# Mutating a nanobody against a DUF3052 family protein

The starting design was a 123-residue nanobody modelled with all three binding loops (CDR1, CDR2 and CDR3) against a largely acidic surface of its target, a DUF3052 family protein from Actinomycetes. All structures and binding outcomes were computed, and none was measured.

Target sequence: MVVQELGWDDDVDDDVRAAIEEQIGADLVDEESDEIVDVVLLWWREEDGDLVDALISAIGPLADNGVVWVCSPKTGRDGHVEPSEIAEAAPTVGLSQTSNVAVGEQWAGARLVAPKTVKSKR

Starting binder sequence: QVQLVESGGGLVQAGGSLRLSCAASGAAVRFSDMTWFRQAPGKEREFVAAVRLRSGETTYLPSVKGRFTISRDNAKNTVYLQMSSLKPEDTAVYYCGGAWRSPGDSASDYPNWGQGTQVTVSS

This is the structural model for those sequences.
């Protein structure tokens, strides 16, 4: 399993990152990787820009049946993203949200399921 | 396919000013840091300035501090280098670089570069 991590900064949850690496038996790949990935782990804050644009880019290297996790700061933290914004962005890029869970103490994770590979024009 | 495009270079007399721009595109997430380096003929690339895009914190080469200002416009994915009190020794190709994960101040810490824009300062 290949997991790509996007949007890392010193505010991310290091225990969550370590648990994922232990479970997959490998390091997370970073923004520079050109590998096909099974999962995208996206740490996303309100100030990071347009979520739809980010998701369009993030699903490019995503394998069929791949998953995108959008991890955003919980309510009350700087950079908090309303769950409805994530839920509305997903279908715009052809993803379906399947769950929303706590990710450590400070983050909320939304699980988005990738579409199948589309025509080369897209 | 991350792209960085510099603009704003040109010919200017000593004491003059120029504003360089660098627009970034093609990445899922914004760089953590963007930088300007410069290269005069026959010399290695020299660090000029950097900005941490989330915080706005800046760092400068001592010889340009007080004369050059790096700034950011995150909405446009663009950084600027305002150059004032230009001197003939500032003549160089100016390159914009971008990296994730809090790079250091070395050129090798930046894997992404633009094509460069020429700045020529005449006396």
């Amino acid at each position: 399993m290949v997991v790509q991590e996007l949007g890392w900064d010193d505010d991310v949850d290091d225990d969550v990152r370590a648990a994922i690496e232990e479970q997959i038996g490998a390091d997370l790949v970073d923004e520079e990787s050109d590998e096909i990935v099974d999962v995208v782990l996206l740490w996303w804050r309100e100030e990071d820009g347009d979520l739809v644009d980010a998701l369009i880019s993030a699903i490019g290297p995503l394998a069929d049946n791949g998953v995108v996790w959008v991890c955003s700061p919980k309510t009350g933290r700087d950079g908090h993203v309303e769950p409805s914004e994530i839920a509305e962005a997903a279908p715009t890029v052809g993803l379906s949200q399947t769950s929303n869970v706590a990710v450590g103490e400070q983050w909320a994770g939304a699980r988005l399921v990738a579409p199948k590979t589309v025509k080369s024009k897209r | 396919q991350v792209q960085l495009v510099e603009s704003g270079g040109g010919l200017v007399q000593a004491g003059g000013s120029l504003r360089l721009s660098c627009a970034a595109s093609g990445a899922a997430v914004r760089f953590s840091d963007m930088t300007w380096f410069r290269q005069a003929p026959g010399k290695e690339r020299e660090f000029v300035a950097a900005v941490r895009l989330r915080s706005g914190e800046t760092t400068y080469l001592p010889s340009v501090k007080g004369r050059f200002t790096i700034s950011r416009d995150n909405a446009k994915n663009t950084v600027y280098l305002q150059m004032s009190s230009l001197k003939p020794e500032d003549t160089a190709v100016y390159y914009c670089g971008g990296a994730w994960r809090s790079p250091g101040d070395s050129a090798s810490d930046y894997p992404n570069w633009g094509q460069g824009t020429q700045v020529t300062v005449s006396s």

Numbering is sequential along each chain and follows no antibody scheme.

In CDR1, Ala28 lay against target Ser57 and Ala58, Val29 met target Leu6, Gly7 and Glu31, and Arg30 hydrogen-bonded to the backbone of target Glu47 and Asp48. In CDR2, Arg54 formed salt bridges with target Asp9 and Asp48. In CDR3, Trp100 covered target Glu31 and Glu32, Arg101 paired with target Glu5 and Glu31, and Pro111 and Asn112 both contacted target Glu32. This design was the first lead, and each candidate was built from the lead current at the time.

## Val29→Pro/Pro111→Ile

Owing to Val29→Pro/Pro111→Ile, the predicted complex weakened greatly. No reliable pose emerged to show what became of the contacts with target Leu6, Gly7, Glu31 and Glu32. Proline restricts the backbone, so adding one to CDR1 and removing one from CDR3 may have reshaped either loop.

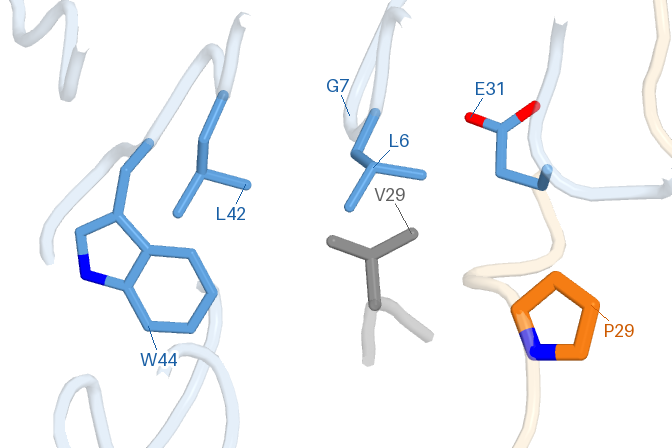
Val29→Pro is overlaid on the earlier pose, with the old side chain gray, the new one orange, and target residues including Leu6, Gly7 and Glu31 blue. In every panel, a dashed line is a polar contact in that particular model; the text follows the consensus of the predictions, so the two can differ.

## Val29→Ile/Ser102→Val

The sequence containing Val29→Ile/Ser102→Val was predicted to bind far more loosely than the current lead. It could not be placed with confidence. Binder Ser102 had made no consistent contact, so crowding by isoleucine near target Leu6 was one possible cause, though valine could also have disturbed CDR3.

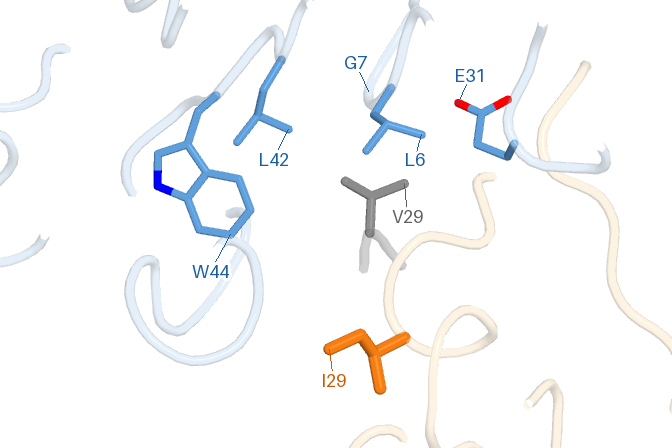
Val29→Ile is overlaid on the earlier pose beside target Leu6, Gly7 and Glu31.

## Pro111→Tyr/Asn112→Asp

By the model's reckoning, Pro111→Tyr/Asn112→Asp made a much weaker binder than the current lead. Both original residues had contacted target Glu32, and the candidate's pose was uncertain. Aspartate may have repelled that glutamate, but its effect was not separated from the loss of proline.

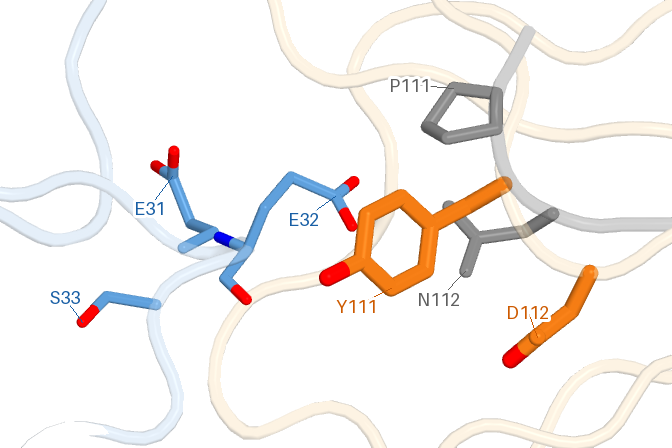
Pro111→Tyr/Asn112→Asp is overlaid on the earlier pose near target Glu31, Glu32 and Ser33.

## Ala28→Pro/Asn112→His

Against the target, the Ala28→Pro/Asn112→His form was predicted to perform better than the current lead, and replaced it. Binder residue 28 moved from target Ser57 and Ala58 to Leu6 and Glu31, while His112 kept a hydrogen bond to target Glu32 and added packing against it. Binder Arg54 gained contact with target Glu47, and Val29 eased away from target Gly7. Proline's nonpolar ring plausibly suited the leucine, although neither mutation was tested alone.

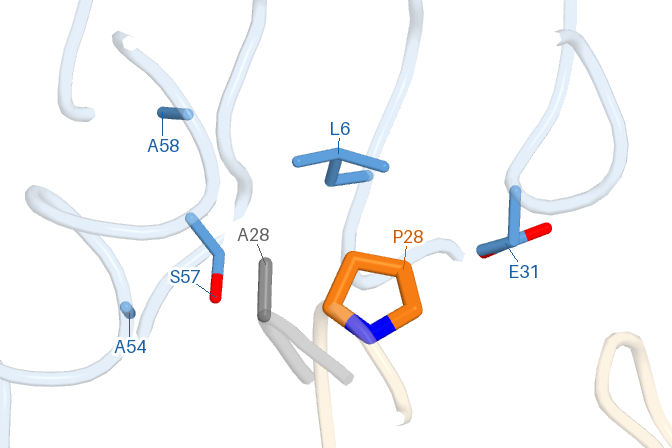
Ala28→Pro is shown with target Leu6, Glu31, Ser57 and Ala58.

## Pro111→Asn/His112→Phe

As a result of Pro111→Asn/His112→Phe, predicted affinity fell sharply. Both positions still lay against target Glu32, and Asn111 gained a hydrogen bond to it as position 112 lost one. That exchange did not explain so large a drop, which may have reflected the loss of proline's rigidity.

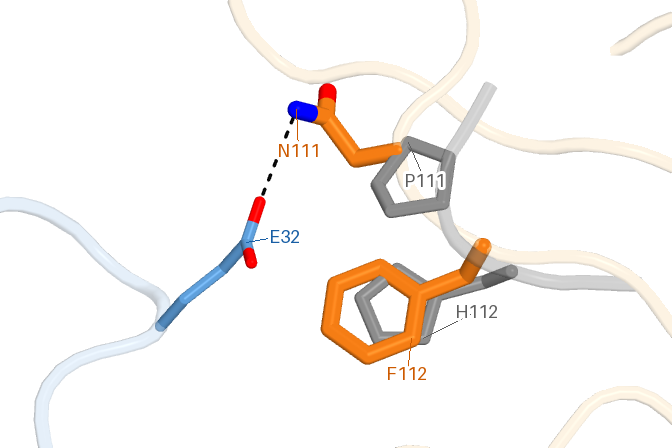
Pro111→Asn/His112→Phe is shown beside target Glu32.

## Pro28→Arg/Trp100→Tyr

The Pro28→Arg/Trp100→Tyr form was expected to grip the target much less tightly than the current lead. Binder Pro28 had rested on target Leu6 and Glu31, and Trp100 on target Glu31 and Glu32, but the candidate had no dependable pose. A flexible arginine and a smaller aromatic ring may have failed to reproduce that fit, despite adding positive charge near an acidic surface.

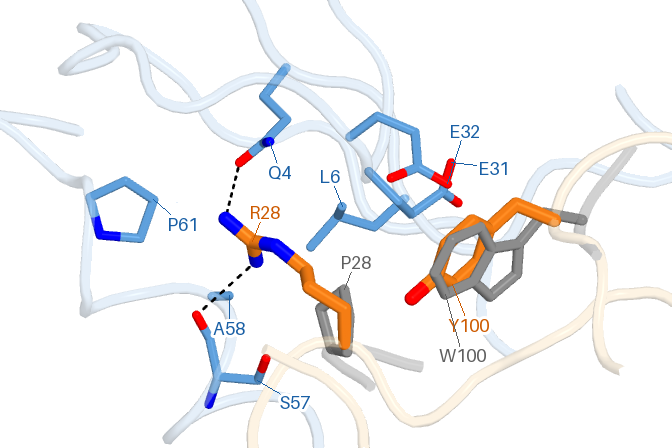
Pro28→Arg/Trp100→Tyr is shown with target Leu6, Glu31 and Glu32.

## Ala27→His/Arg30→His

Owing to Ala27→His/Arg30→His, the modelled complex weakened markedly. Binder Ala27 had only grazed target Ser57, whereas His27 lay against Ile56 and Ser57. His30 exchanged arginine's hydrogen bonds to the target's Glu47 and Asp48 backbone for packing on Trp44, Asp53 and Ala54. Binder Asn74 picked up a backbone bond to target Glu47, and His112 lost its packing on target Glu32. Histidine was probably too short to take over arginine's role.

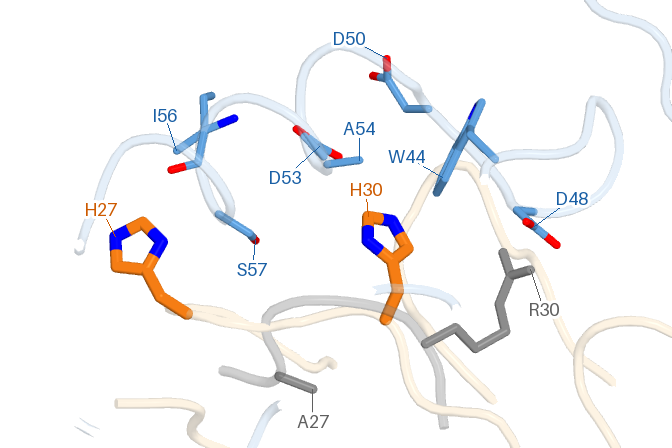
Ala27→His/Arg30→His is shown with target Trp44, Asp48, Asp53 and Ser57.

## Ser102→Asn/His112→Tyr

The sequence containing Ser102→Asn/His112→Tyr was predicted to bind more tightly and became the current lead, retaining Pro28. Binder Ser102 had only skimmed target Trp8 and Asp9, but the longer asparagine hydrogen-bonded to Asp9. Tyr112 gave up histidine's hydrogen bond and kept only faint contact with target Glu32, while binder Arg30 lost its bond to the backbone of target Asp48. The new amide bond offered a plausible reason for the gain, though the pairing left the credit unresolved.

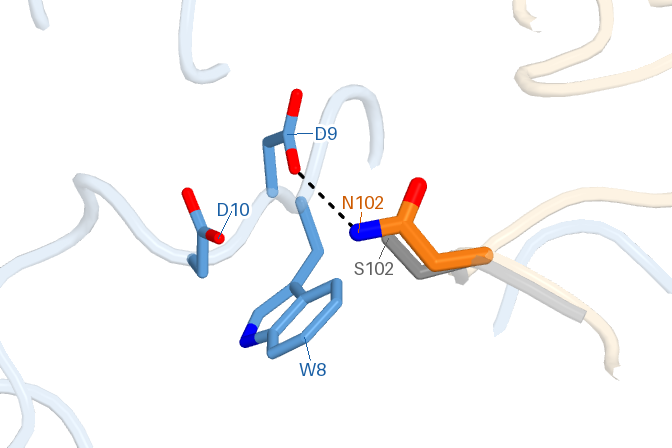
Ser102→Asn is shown beside target Trp8, Asp9 and Asp10.

## Val29→Ile/Leu53→Gly

The model rated Val29→Ile/Leu53→Gly a far weaker binder than the current lead. Binder Val29 had lightly touched target Leu6, Gly7, Glu31 and Leu42, and Leu53 had no regular partner. With no trustworthy pose, contacts could not explain the result, although glycine may have loosened CDR2 next to Arg54.

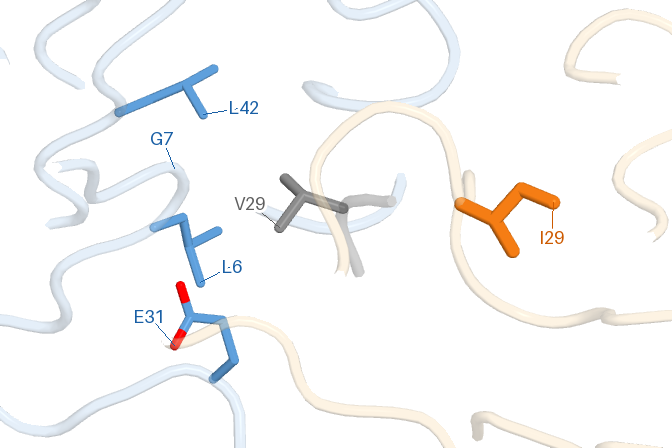
Val29→Ile is overlaid on the earlier pose among target Leu6, Gly7, Glu31 and Leu42.

## Arg54→Glu/Trp100→Tyr

The Arg54→Glu/Trp100→Tyr form performed far worse in the prediction than the current lead, and its placement was unresolved. Binder Arg54 had formed salt bridges with target Asp9, Glu47 and Asp48. Glutamate would probably be repelled there despite the nearby target Arg45, although replacing Trp100 may also have contributed.

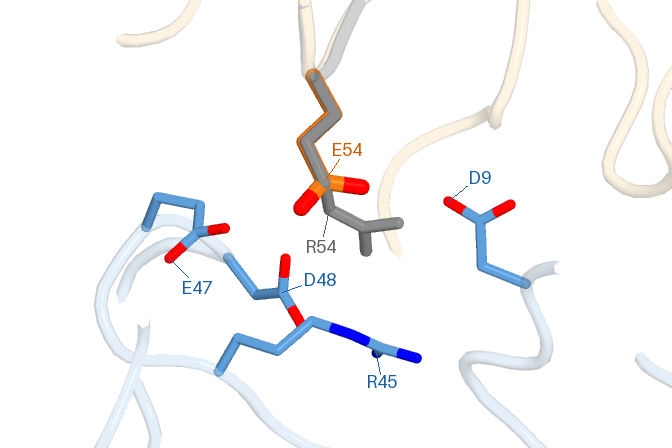
Arg54→Glu is overlaid on the earlier pose near target Asp9, Arg45, Glu47 and Asp48.

## Arg30→Tyr/Asn102→Thr

As a result of Arg30→Tyr/Asn102→Thr, computed affinity dropped steeply. Binder Arg30 had hydrogen-bonded to the backbone of target Glu47, and Asn102 to target Asp9. No convincing pose was found, perhaps because neither a stiff ring nor a shorter threonine could put a donor in the same place.

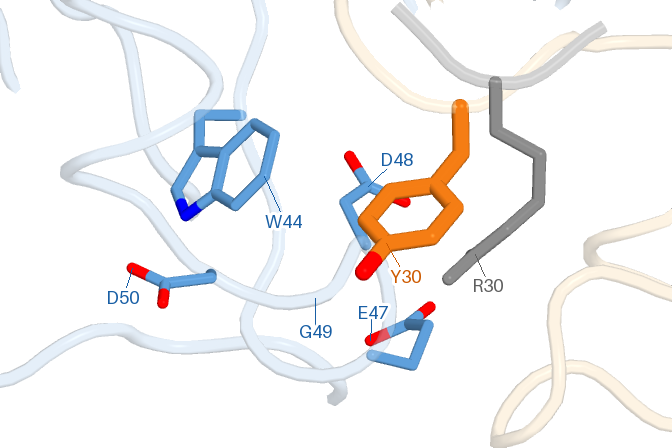
Arg30→Tyr is shown with target Trp44, Glu47 and Asp48.

## Val29→Tyr/Trp100→Tyr

The Val29→Tyr/Trp100→Tyr form was predicted to grip much less tightly than the current lead. Where valine had made only light contact, Tyr29 pressed against target Leu6, Leu42, Ala54 and Ser57 and hydrogen-bonded to the backbone of Ala54 and Ala58. Binder Pro28 reached target Ser57, and binder Arg30 and Arg52 gained salt bridges to target Asp48 and Asp9, respectively.

However, Tyr100 retained target Glu31 but not Glu32, binder Asn102 lost its bond to target Asp9, and Arg54 no longer rested on target Arg45. The added contacts apparently did not compensate for those displaced.

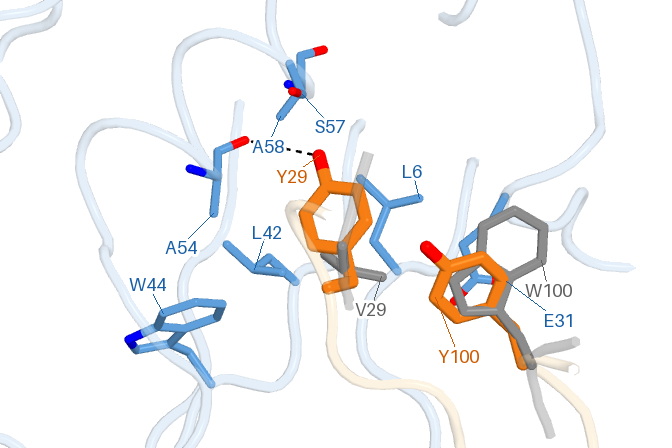
Val29→Tyr/Trp100→Tyr is shown with target Leu6, Glu31, Leu42 and Ala54.

## Arg54→Lys/Tyr112→Leu

Owing to Arg54→Lys/Tyr112→Leu, the predicted complex became much weaker, with no reliable pose. Lysine kept the charge but lacked arginine's broad guanidinium group, which may have been needed to span target Asp9, Glu47 and Asp48. Binder Tyr112 had hardly touched target Glu32, but an effect of leucine could not be excluded.

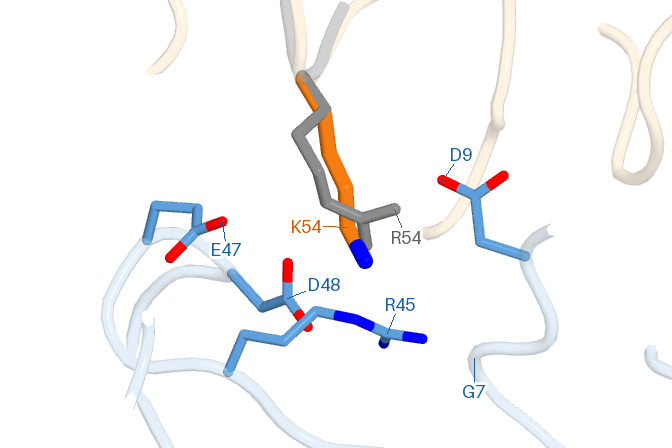
Arg54→Lys is overlaid on the earlier pose near target Asp9, Glu47 and Asp48.

## Val29→Ile/Asn102→Val

The sequence containing Val29→Ile/Asn102→Val bound far more loosely in the model than the current lead. The binder shifted, and neither new residue held a consistent contact. Valine's side chain could not replace the hydrogen bond to target Asp9, and isoleucine may again have fitted poorly near target Leu6.

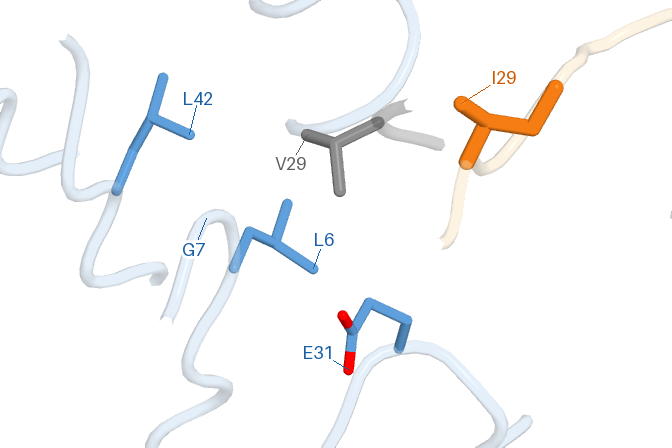
Val29→Ile is shown with target Leu6, Gly7, Glu31 and Leu42.

## Pro28→Thr/Arg101→Pro

By the model's reckoning, Pro28→Thr/Arg101→Pro gave a much weaker binder than the current lead. Its position on the target was uncertain. Proline could not supply Arg101's salt bridges to target Glu5 and Glu31 or its bond to the Glu5 backbone, and probably sacrificed packing on target Trp8. Threonine may also have fitted target Leu6 less well than Pro28 had.

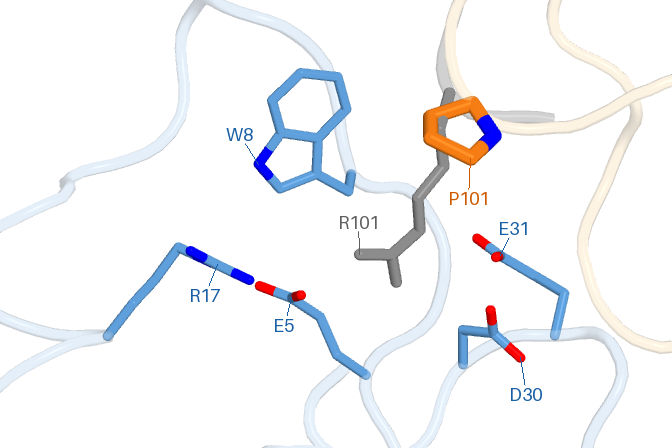
Arg101→Pro is overlaid on the earlier pose near target Glu5, Trp8 and Glu31.

## Ala28→Pro/Ser102→Asn/Asn112→Tyr

The best design overall carried Ala28→Pro/Ser102→Asn/Asn112→Tyr. It was predicted to bind far better than the starting design, with a confidently modelled interface.

Final binder sequence: QVQLVESGGGLVQAGGSLRLSCAASGAPVRFSDMTWFRQAPGKEREFVAAVRLRSGETTYLPSVKGRFTISRDNAKNTVYLQMSSLKPEDTAVYYCGGAWRNPGDSASDYPYWGQGTQVTVSS

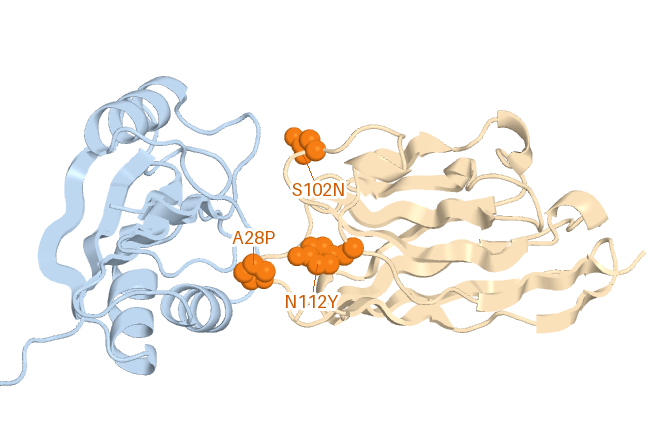
The whole final complex is shown with the target pale blue, the binder pale orange and the mutated side chains as orange spheres.

The predictions favored a binder that met the target's acidic surface with arginines and hydrogen-bond donors: Arg54 for target Asp9, Glu47 and Asp48, Arg101 for target Glu5 and Glu31, Arg30 for the backbone of target Glu47, and Asn102 for target Asp9. Rings supplied the packing, with Pro28 on target Leu6 and Glu31, Trp100 across target Glu31 and Glu32, and Pro111 on target Glu32. Binder position 112 accepted histidine or tyrosine, both polar aromatics, and did not require a hydrogen bond.

The predictions disfavored candidates that replaced binder Val29 or Pro111, reduced Trp100 to tyrosine, put acidic side chains against target carboxylates, or exchanged an interface arginine, even for lysine. Because every candidate carried two mutations, these preferences at single positions remain inferences.